# Mutating a nanobody against Nitrospira TonB

The nanobody covers a surface of the energy transducer TonB from Nitrospira where a leucine-bearing helix lies beside a beta sheet. This surface offers hydrophobic side chains, backbone groups available for hydrogen bonding, and several positive charges.

Target sequence: MTRKPDYGWLSGVLLPRIEALKQYPMDARLKHAEGRVVVRIVIQEDGQILSATIAKSSGHDILDQAALETIRKASPIMLTQPLEKSQITIQVPLSYQLGR

Starting nanobody: QVQLVETGGGLVQTGGSLRLSCKASGRTSSAFAMGWFRQAPGKERDFVAKIITYNGTATYADSVKGRFTISRDNASNMVYLLMNNLKPEDTAVYYCAASLLEIEGDEGDSPFEYWGQGTQVTVSS

Folding the sequences together gives this model.
């Protein structure tokens, strides 16, 4: 099939799983480190995450590494629709904000 | 729907200008991409413009290049569409949209999952 795939469903599968696995590192909490990490991930047809790299740093290595660990734990993703490609590359944000 | 609110639509003469505004709140305040789409009566919804929030990169449909400008104020979570030199064929309901992630590559796309209620733009002859 050569049609352009529709990935509108993907954030509804991926982002809740990432949020459920995300953990604020204690070291980052003690230092009051906050920020947004953009992670570049490669997902294949079976939901396995083949790679995760930092696309935009939060400015804090502790948070960036926590984001990468969270993404690795999220593999495999339970895809609810076919990718219709062997793999795709996406950028996803992870936000780290201390409680208010 | 409650997360994206459009304003600024209205009636304008051919050659006129309008600025649409979209306020993002809730989950859409952290959107990876924001965009504008439009739908004329009896037509499918068409892409107009999008902006990548963290770097400001804008993309436009060919039909609006040079006339429309998308911009974003990150501090206020506002997205704007400045529409100049309006034509009757620009008449449509304009929808603000948001995507929480970005697809890369030749088939790169922002899968827009969040949509506003729309604001009517009517361009008279």
């Amino acid at each position: 099939m050569t049609r352009k795939p529709d990935y509108g469903w993907l954030s509804g599968v991926l982002l809740p799983r990432i949020e459920a696995l995300k953990q604020y590192p204690m070291d980052a909490r003690l230092k009051h480190a906050e920020g947004r990490v953009v992670v570049r991930i490669v997902i294949q047809e079976d939901g396995q995450i083949l790679s995760a790299t930092i696309a935009k740093s939060s400015g804090h290595d502790i948070l960036d590494q926590a984001a990468l660990e969270t993404i690795r734990k999220a593999s495999p993703i339970m895809l609810t629709q076919p990718l219709e490609k062997s793999q795709i590359t996406i950028q996803v944000p992870l936000s780290y904000q201390l409680g208010r | 729907q409650v997360q994206l609110v459009e304003t600024g639509g209205g009636l304008v003469q051919t050659g006129g200008s309008l600025r649409l505004s979209c306020k993002a709140s809730g989950r859409t305040s952290s959107a990876f991409a924001m965009g504008w789409f439009r739908q004329a009566p009896g037509k499918e919804r068409d892409f107009v413009a999008k902006i990548i929030t963290y770097n400001g990169t804008a993309t436009y449909a060919d039909s609006v290049k040079g006339r429309f400008t998308i911009s974003r104020d990150n501090a206020s979570n506002m997205v704007y569409l400045l529409m100049n030199n309006l034509k009757p064929e620009d008449t449509a309901v304009y929808y603000c949209a948001a995507s929480l992630l970005e697809i890369e590559g030749d088939e790169g796309d922002s899968p827009f999952e969040y949509w506003g209620q729309g604001t009517q733009v009517t361009v008279s002859s």

All structures here are predicted, and each binding outcome is computed from the modelled interface rather than measured. Numbering is sequential along each chain, not an antibody scheme. Every step mutates the current lead, initially the starting nanobody.

## Step 1: p.Tyr54Ala, p.Glu107Leu, p.Asp109Thr

These mutations, one in CDR2 and two in CDR3, are predicted to be harmful. Tyr54 rests against target Lys56 and hydrogen-bonds to target Gln91, whereas alanine hardly reaches the surface. Leu107 trades a salt bridge with target Lys85 for contact with target Tyr7, and Thr109 loses the bridge to target Lys4. Any of these losses could matter, and the lead stays.

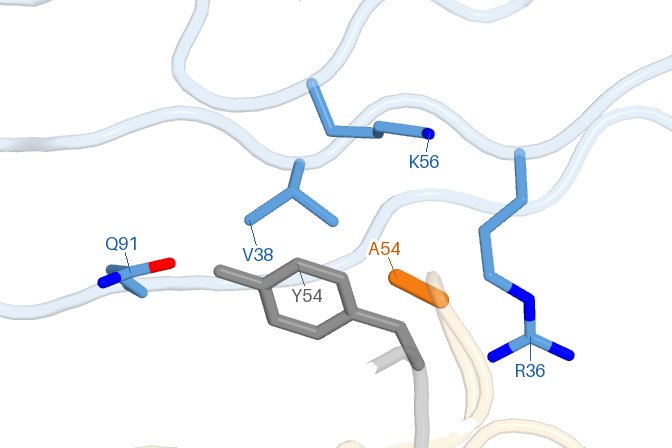
Binder p.Tyr54Ala, old side chain gray and new orange, with target Arg36, Val38, Lys56 and Gln91 in blue. These views use one predicted model apiece and draw its polar contacts as dashes; the discussion ignores those that don't recur across predictions.

## Step 2: p.Tyr54His, p.Leu101Tyr

With histidine in CDR2 and tyrosine in CDR3, the nanobody is predicted to bind far worse. No reliable pose emerges. In the current lead, Leu101 lies against Leu10 and Ser11 of the target helix. A bulky phenol may fit poorly there, though losing Tyr54 could also be responsible.

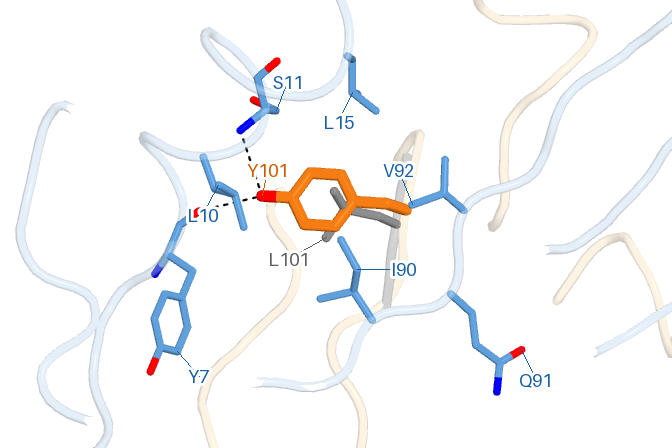
Binder p.Leu101Tyr with target Leu10, Ser11, Leu15 and Ile90.

## Step 3: p.Glu102Ser, p.Ile103Gly

The modelled interaction gets much weaker when these CDR3 neighbors shrink. Glu102 pairs its backbone with target Gln91, while Ile103 sits against target Tyr7 and Ile90. The variant cannot be placed with confidence. Glycine removes a hydrophobic side chain and adds flexibility, which plausibly undermines the pairing.

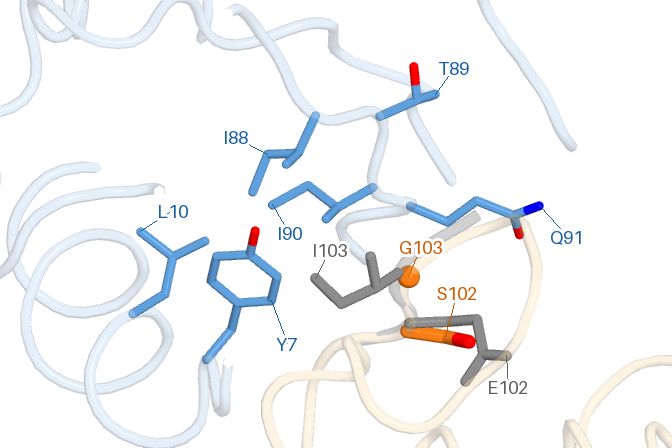
Binder p.Glu102Ser and p.Ile103Gly with target Tyr7, Ile90 and Gln91.

## Step 4: p.Tyr54Arg, p.Glu107Phe

This pair is computed to be strongly unfavorable. Its pose is uncertain, but arginine would bring positive charge near target Lys56, and phenylalanine cannot keep the salt bridge to target Lys85. Both may suit this basic surface poorly.

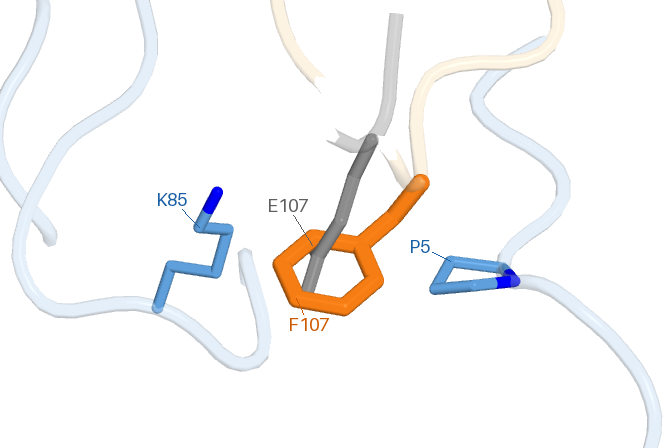
Binder p.Glu107Phe with target Pro5 and Lys85.

## Step 5: p.Glu102Phe, p.Ile103Phe

Two phenylalanines in CDR3 are predicted to be harmless, but bring no gain and are not kept. Phe102 retains the backbone bond to target Gln91, which needs no glutamate side chain. Phe103 adds target Leu10 and Ile88 to isoleucine's contacts, while the salt bridge with target Lys85 passes from binder Glu107 to Asp106. Broader contact need not improve the prediction.

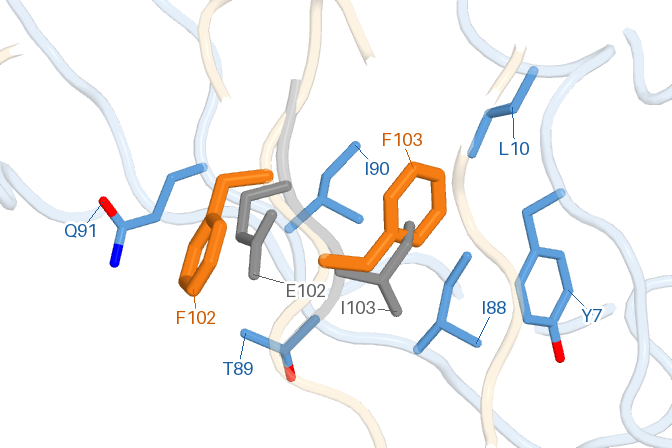
Binder p.Glu102Phe and p.Ile103Phe with target Tyr7, Leu10, Ile88, Ile90 and Gln91.

## Step 6: p.Ala31Ile, p.Ile103Val

With isoleucine in CDR1 and valine in CDR3, the design is predicted to bind better and becomes the current lead. Ala31 only grazes target Arg36, whereas Ile31 makes a backbone hydrogen bond to it. Val103 still meets target Tyr7 and Ile90. Binder Glu104 loses some packing and Glu107 its salt bridge, so the contacts do not clearly explain the gain.

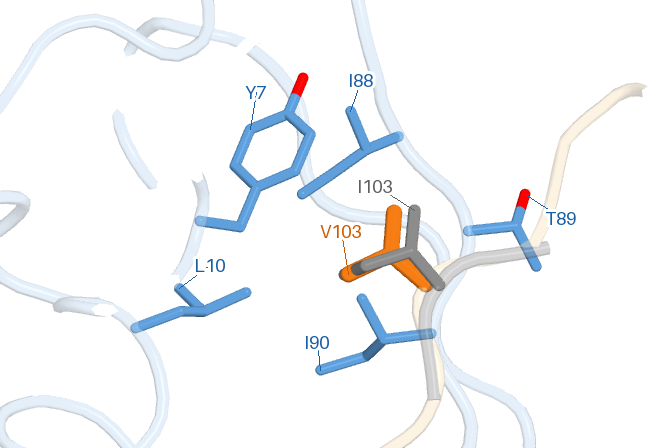
Binder p.Ile103Val with target Tyr7, Ile88 and Ile90.

## Step 7: p.Ser30Ile, p.Tyr54Lys

These CDR1 and CDR2 mutations are predicted to be very harmful, leaving no dependable pose. Ser30 has little target contact to lose, while Tyr54 engages target Val38, Lys56 and Gln91. Replacing that ring with a positive chain beside another lysine is the likelier cause.

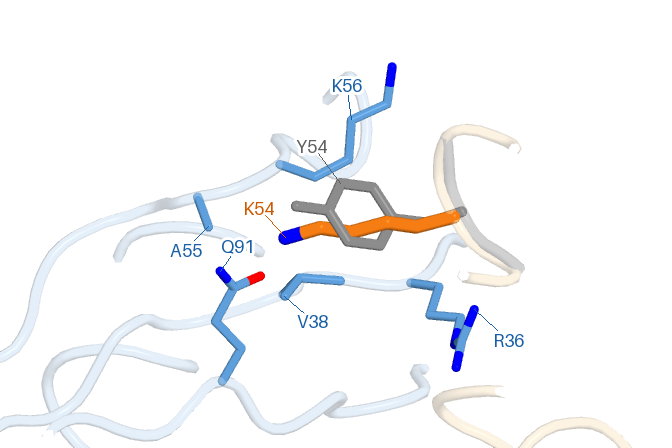
Binder p.Tyr54Lys, laid onto the earlier design's pose, with target Val38, Lys56 and Gln91.

## Step 8: p.Phe32Trp, p.Glu102Trp

Two tryptophans make the modelled interaction far weaker, and the new contacts cannot be assigned. In the current lead, Phe32 of CDR1 nestles against target Val38, Gln91 and Pro93. Binder residue 102 also meets that glutamine, so enlarging both may crowd it.

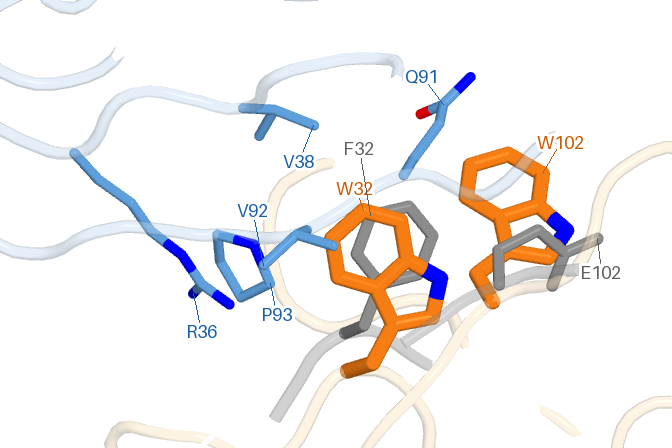
Binder p.Phe32Trp and p.Glu102Trp with target Val38, Gln91 and Pro93.

## Step 9: p.Leu100Met, p.Asp109Tyr

This CDR3 pair is computed to be roughly neutral, and the lead stands. Met100 keeps contact with target Leu15 but not Ser11. Tyr109 replaces a salt bridge to target Lys4 with packing against that lysine and target Pro5, possibly an even exchange.

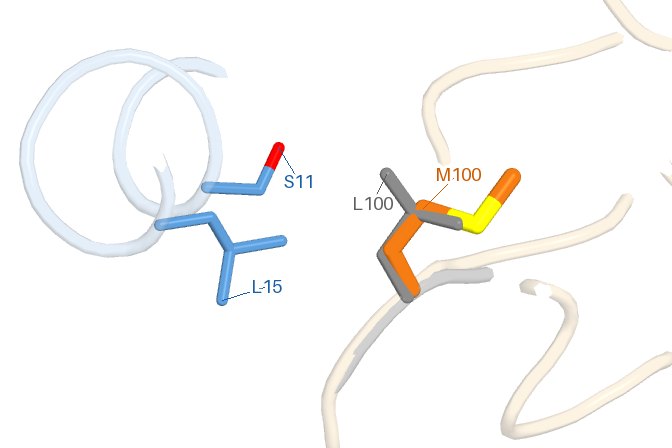
Binder p.Leu100Met with target Ser11 and Leu15.

## Step 10: p.Leu101Met, p.Val103Met, p.Glu113Tyr

This triple CDR3 variant is predicted to bind much worse. Met101 gains target Leu14, Ile90 and Val92, and Met103 gains target Ile88. However, Tyr113 lacks glutamate's hydrogen bond to target Ser11, and binder Tyr54 loses its bond to target Gln91. The extra packing may come at the expense of polar geometry.

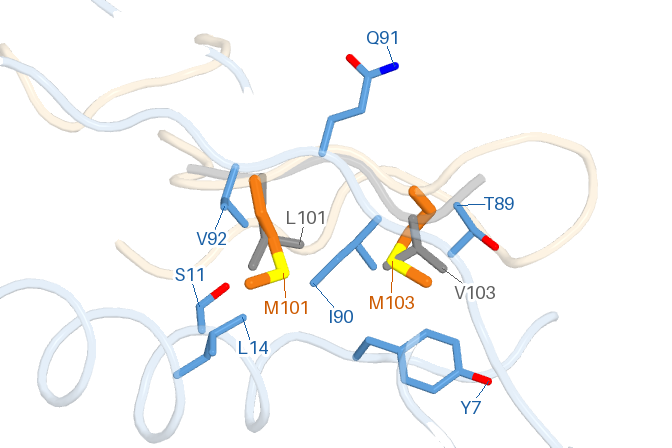
Binder p.Leu101Met and p.Val103Met with target Tyr7, Leu14, Ile90 and Val92.

## Step 11: p.Ser29Asp, p.Leu101Ile, p.Asp109Pro

Predicted binding is essentially unchanged by these three mutations, so none is kept. Asp29 in CDR1 loses a backbone hydrogen bond to target Arg36, and Pro109 loses the bridge to target Lys4. Perhaps in compensation, Ile101 adds target Leu15 and Val92, and binder Ser110 engages target Asp6 and Tyr7.

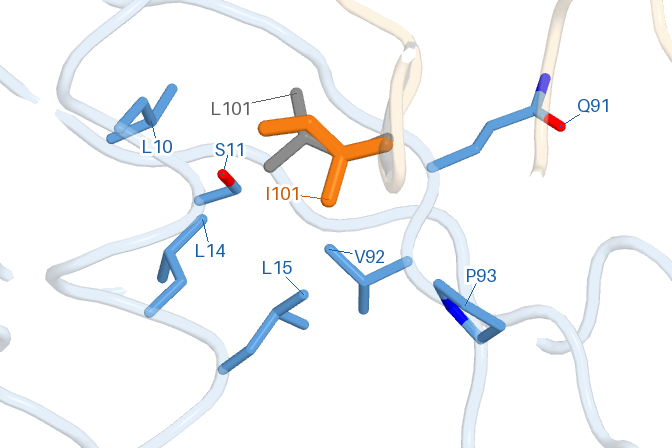
Binder p.Leu101Ile with target Leu10, Ser11, Leu15 and Val92.

## Step 12: p.Thr53Val, p.Glu102Lys

Valine in CDR2 with lysine in CDR3 is computed to be highly unfavorable. The contacts explain little: residue 53 still skims target Arg36 and Lys102 keeps the backbone bond, although binder Phe32 leaves target Val38. Charge reversal near a basic surface is one possible cause.

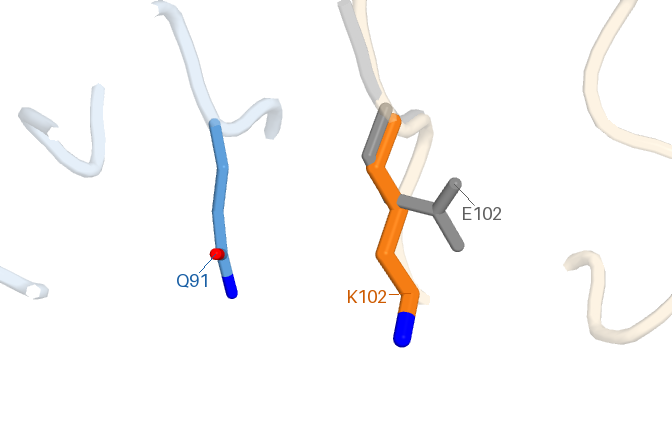
Binder p.Glu102Lys with target Gln91.

## Step 13: p.Glu102Asp, p.Ser110Tyr

These CDR3 mutations are predicted to be helpful, and both join the current lead. Asp102 preserves the negative charge and the backbone bond to target Gln91. Ser110 has no lasting target contact, but Tyr110 pairs its backbone with that of target Tyr7. This added anchor may explain the gain, though neither mutation is tested alone.

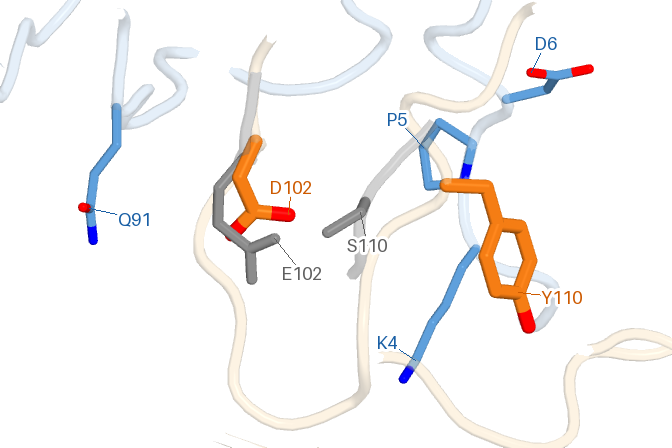
Binder p.Glu102Asp and p.Ser110Tyr with target Lys4, Pro5, Asp6 and Gln91.

## Step 14: p.Ile52Leu, p.Gly108His, p.Pro111Leu

The modelled interaction gets stronger with these CDR2 and CDR3 mutations, and all three are carried forward. Leu52 and Leu111 only brush the target, and His108 makes no persistent contact. Elsewhere, binder Asp109 and framework Arg45 gain hydrogen bonds to target Tyr7, and Tyr110 pairs with the backbone of target Gly8. Val103 leaves target Tyr7, and Asp109 loses a salt bridge. The benefit seems indirect, perhaps because replacing glycine and proline reshapes CDR3.

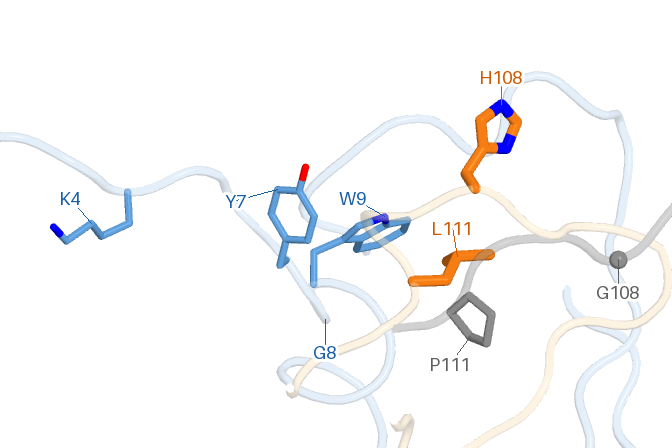
Binder p.Gly108His and p.Pro111Leu with target Lys4, Tyr7, Gly8 and Trp9.

## Step 15: p.Tyr54Ser, p.Leu101Ile, p.Glu113Gln

Together, these three mutations are predicted to be severely harmful. Ser54 makes a backbone hydrogen bond to target Lys56 but gives up tyrosine's packing and its bond to target Gln91. Ile101 remains against the helix, and Gln113 still bonds to target Ser11. Since isoleucine is tolerated in step 11, suspicion falls mainly on the missing ring.

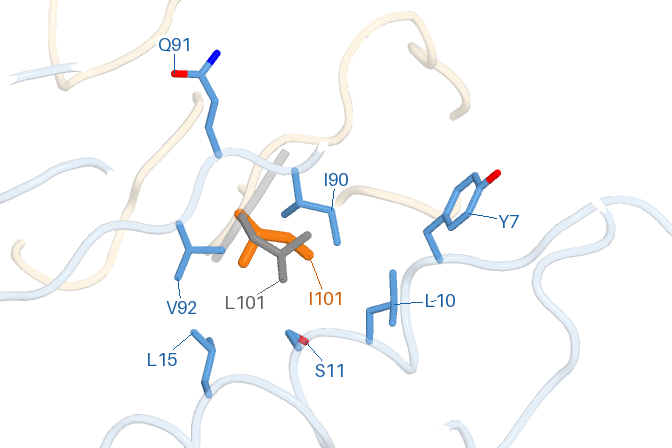
Binder p.Leu101Ile with target Leu10, Ser11, Leu15 and Ile90.

## Step 16: p.Asp102Lys, p.Tyr110Leu

With lysine and leucine at these CDR3 positions, the nanobody is predicted to bind far worse. Lys102 keeps its backbone bond, but Leu110 loses tyrosine's hold on target Tyr7, Gly8 and Trp9. The pose shifts, and binder Tyr54 parts from target Gln91. Both the positive charge and the lost ring may contribute.

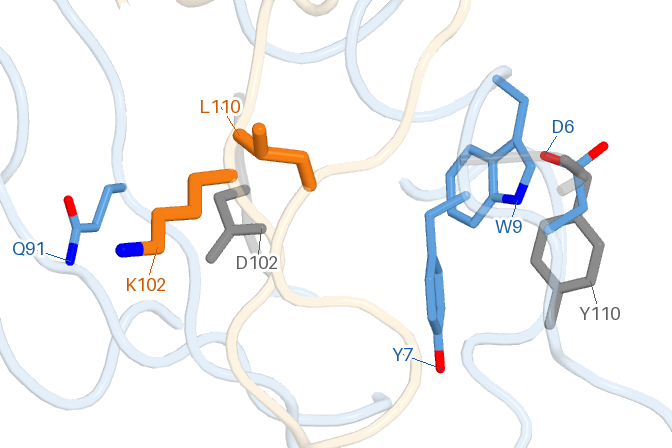
Binder p.Asp102Lys and p.Tyr110Leu with target Asp6, Tyr7, Trp9 and Gln91.

## The resulting design

The best design is the lead from step 14, predicted to bind far better than the start. It carries p.Ala31Ile, p.Ile52Leu, p.Glu102Asp, p.Ile103Val, p.Gly108His, p.Ser110Tyr and p.Pro111Leu.

Final nanobody: QVQLVETGGGLVQTGGSLRLSCKASGRTSSIFAMGWFRQAPGKERDFVAKILTYNGTATYADSVKGRFTISRDNASNMVYLLMNNLKPEDTAVYYCAASLLDVEGDEHDYLFEYWGQGTQVTVSS

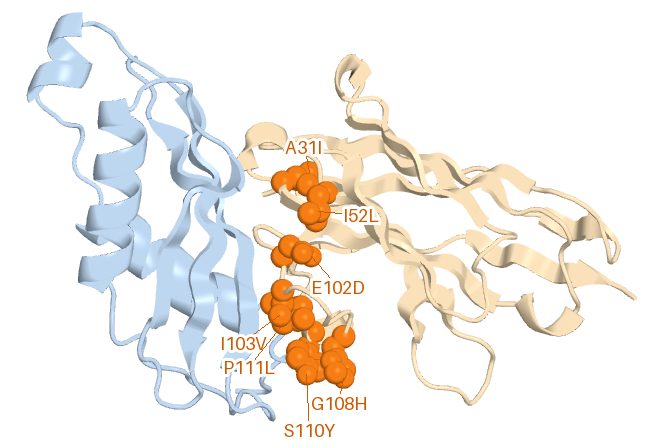
The final complex, target pale blue and binder pale orange, with side chains that differ from the start as orange spheres.

## What this target wants

Because mutations always come in groups here, preferences at single positions are inferences. The predictions favor a CDR3 anchored through its backbone, with binder residues 102, 104 and 110 pairing with target Gln91, Thr89 and Gly8, respectively. An acid suits position 102, although phenylalanine is tolerated, and tyrosine at 110 covers target Tyr7 and Trp9. Binder Glu104, never varied, forms a salt bridge with target Arg40, and Glu113 hydrogen-bonds to target Ser11.

For hydrophobic packing, the models accept leucine or methionine at binder position 100, leucine or isoleucine at 101, and valine, isoleucine or phenylalanine at 103. Against the target sheet, they favor keeping binder Phe32 and Tyr54; every variant lacking that tyrosine fares worse.

The predictions argue against positive charge at binder positions 54 and 102, glycine at 103, tryptophans at both 32 and 102, and extra packing that costs existing hydrogen bonds.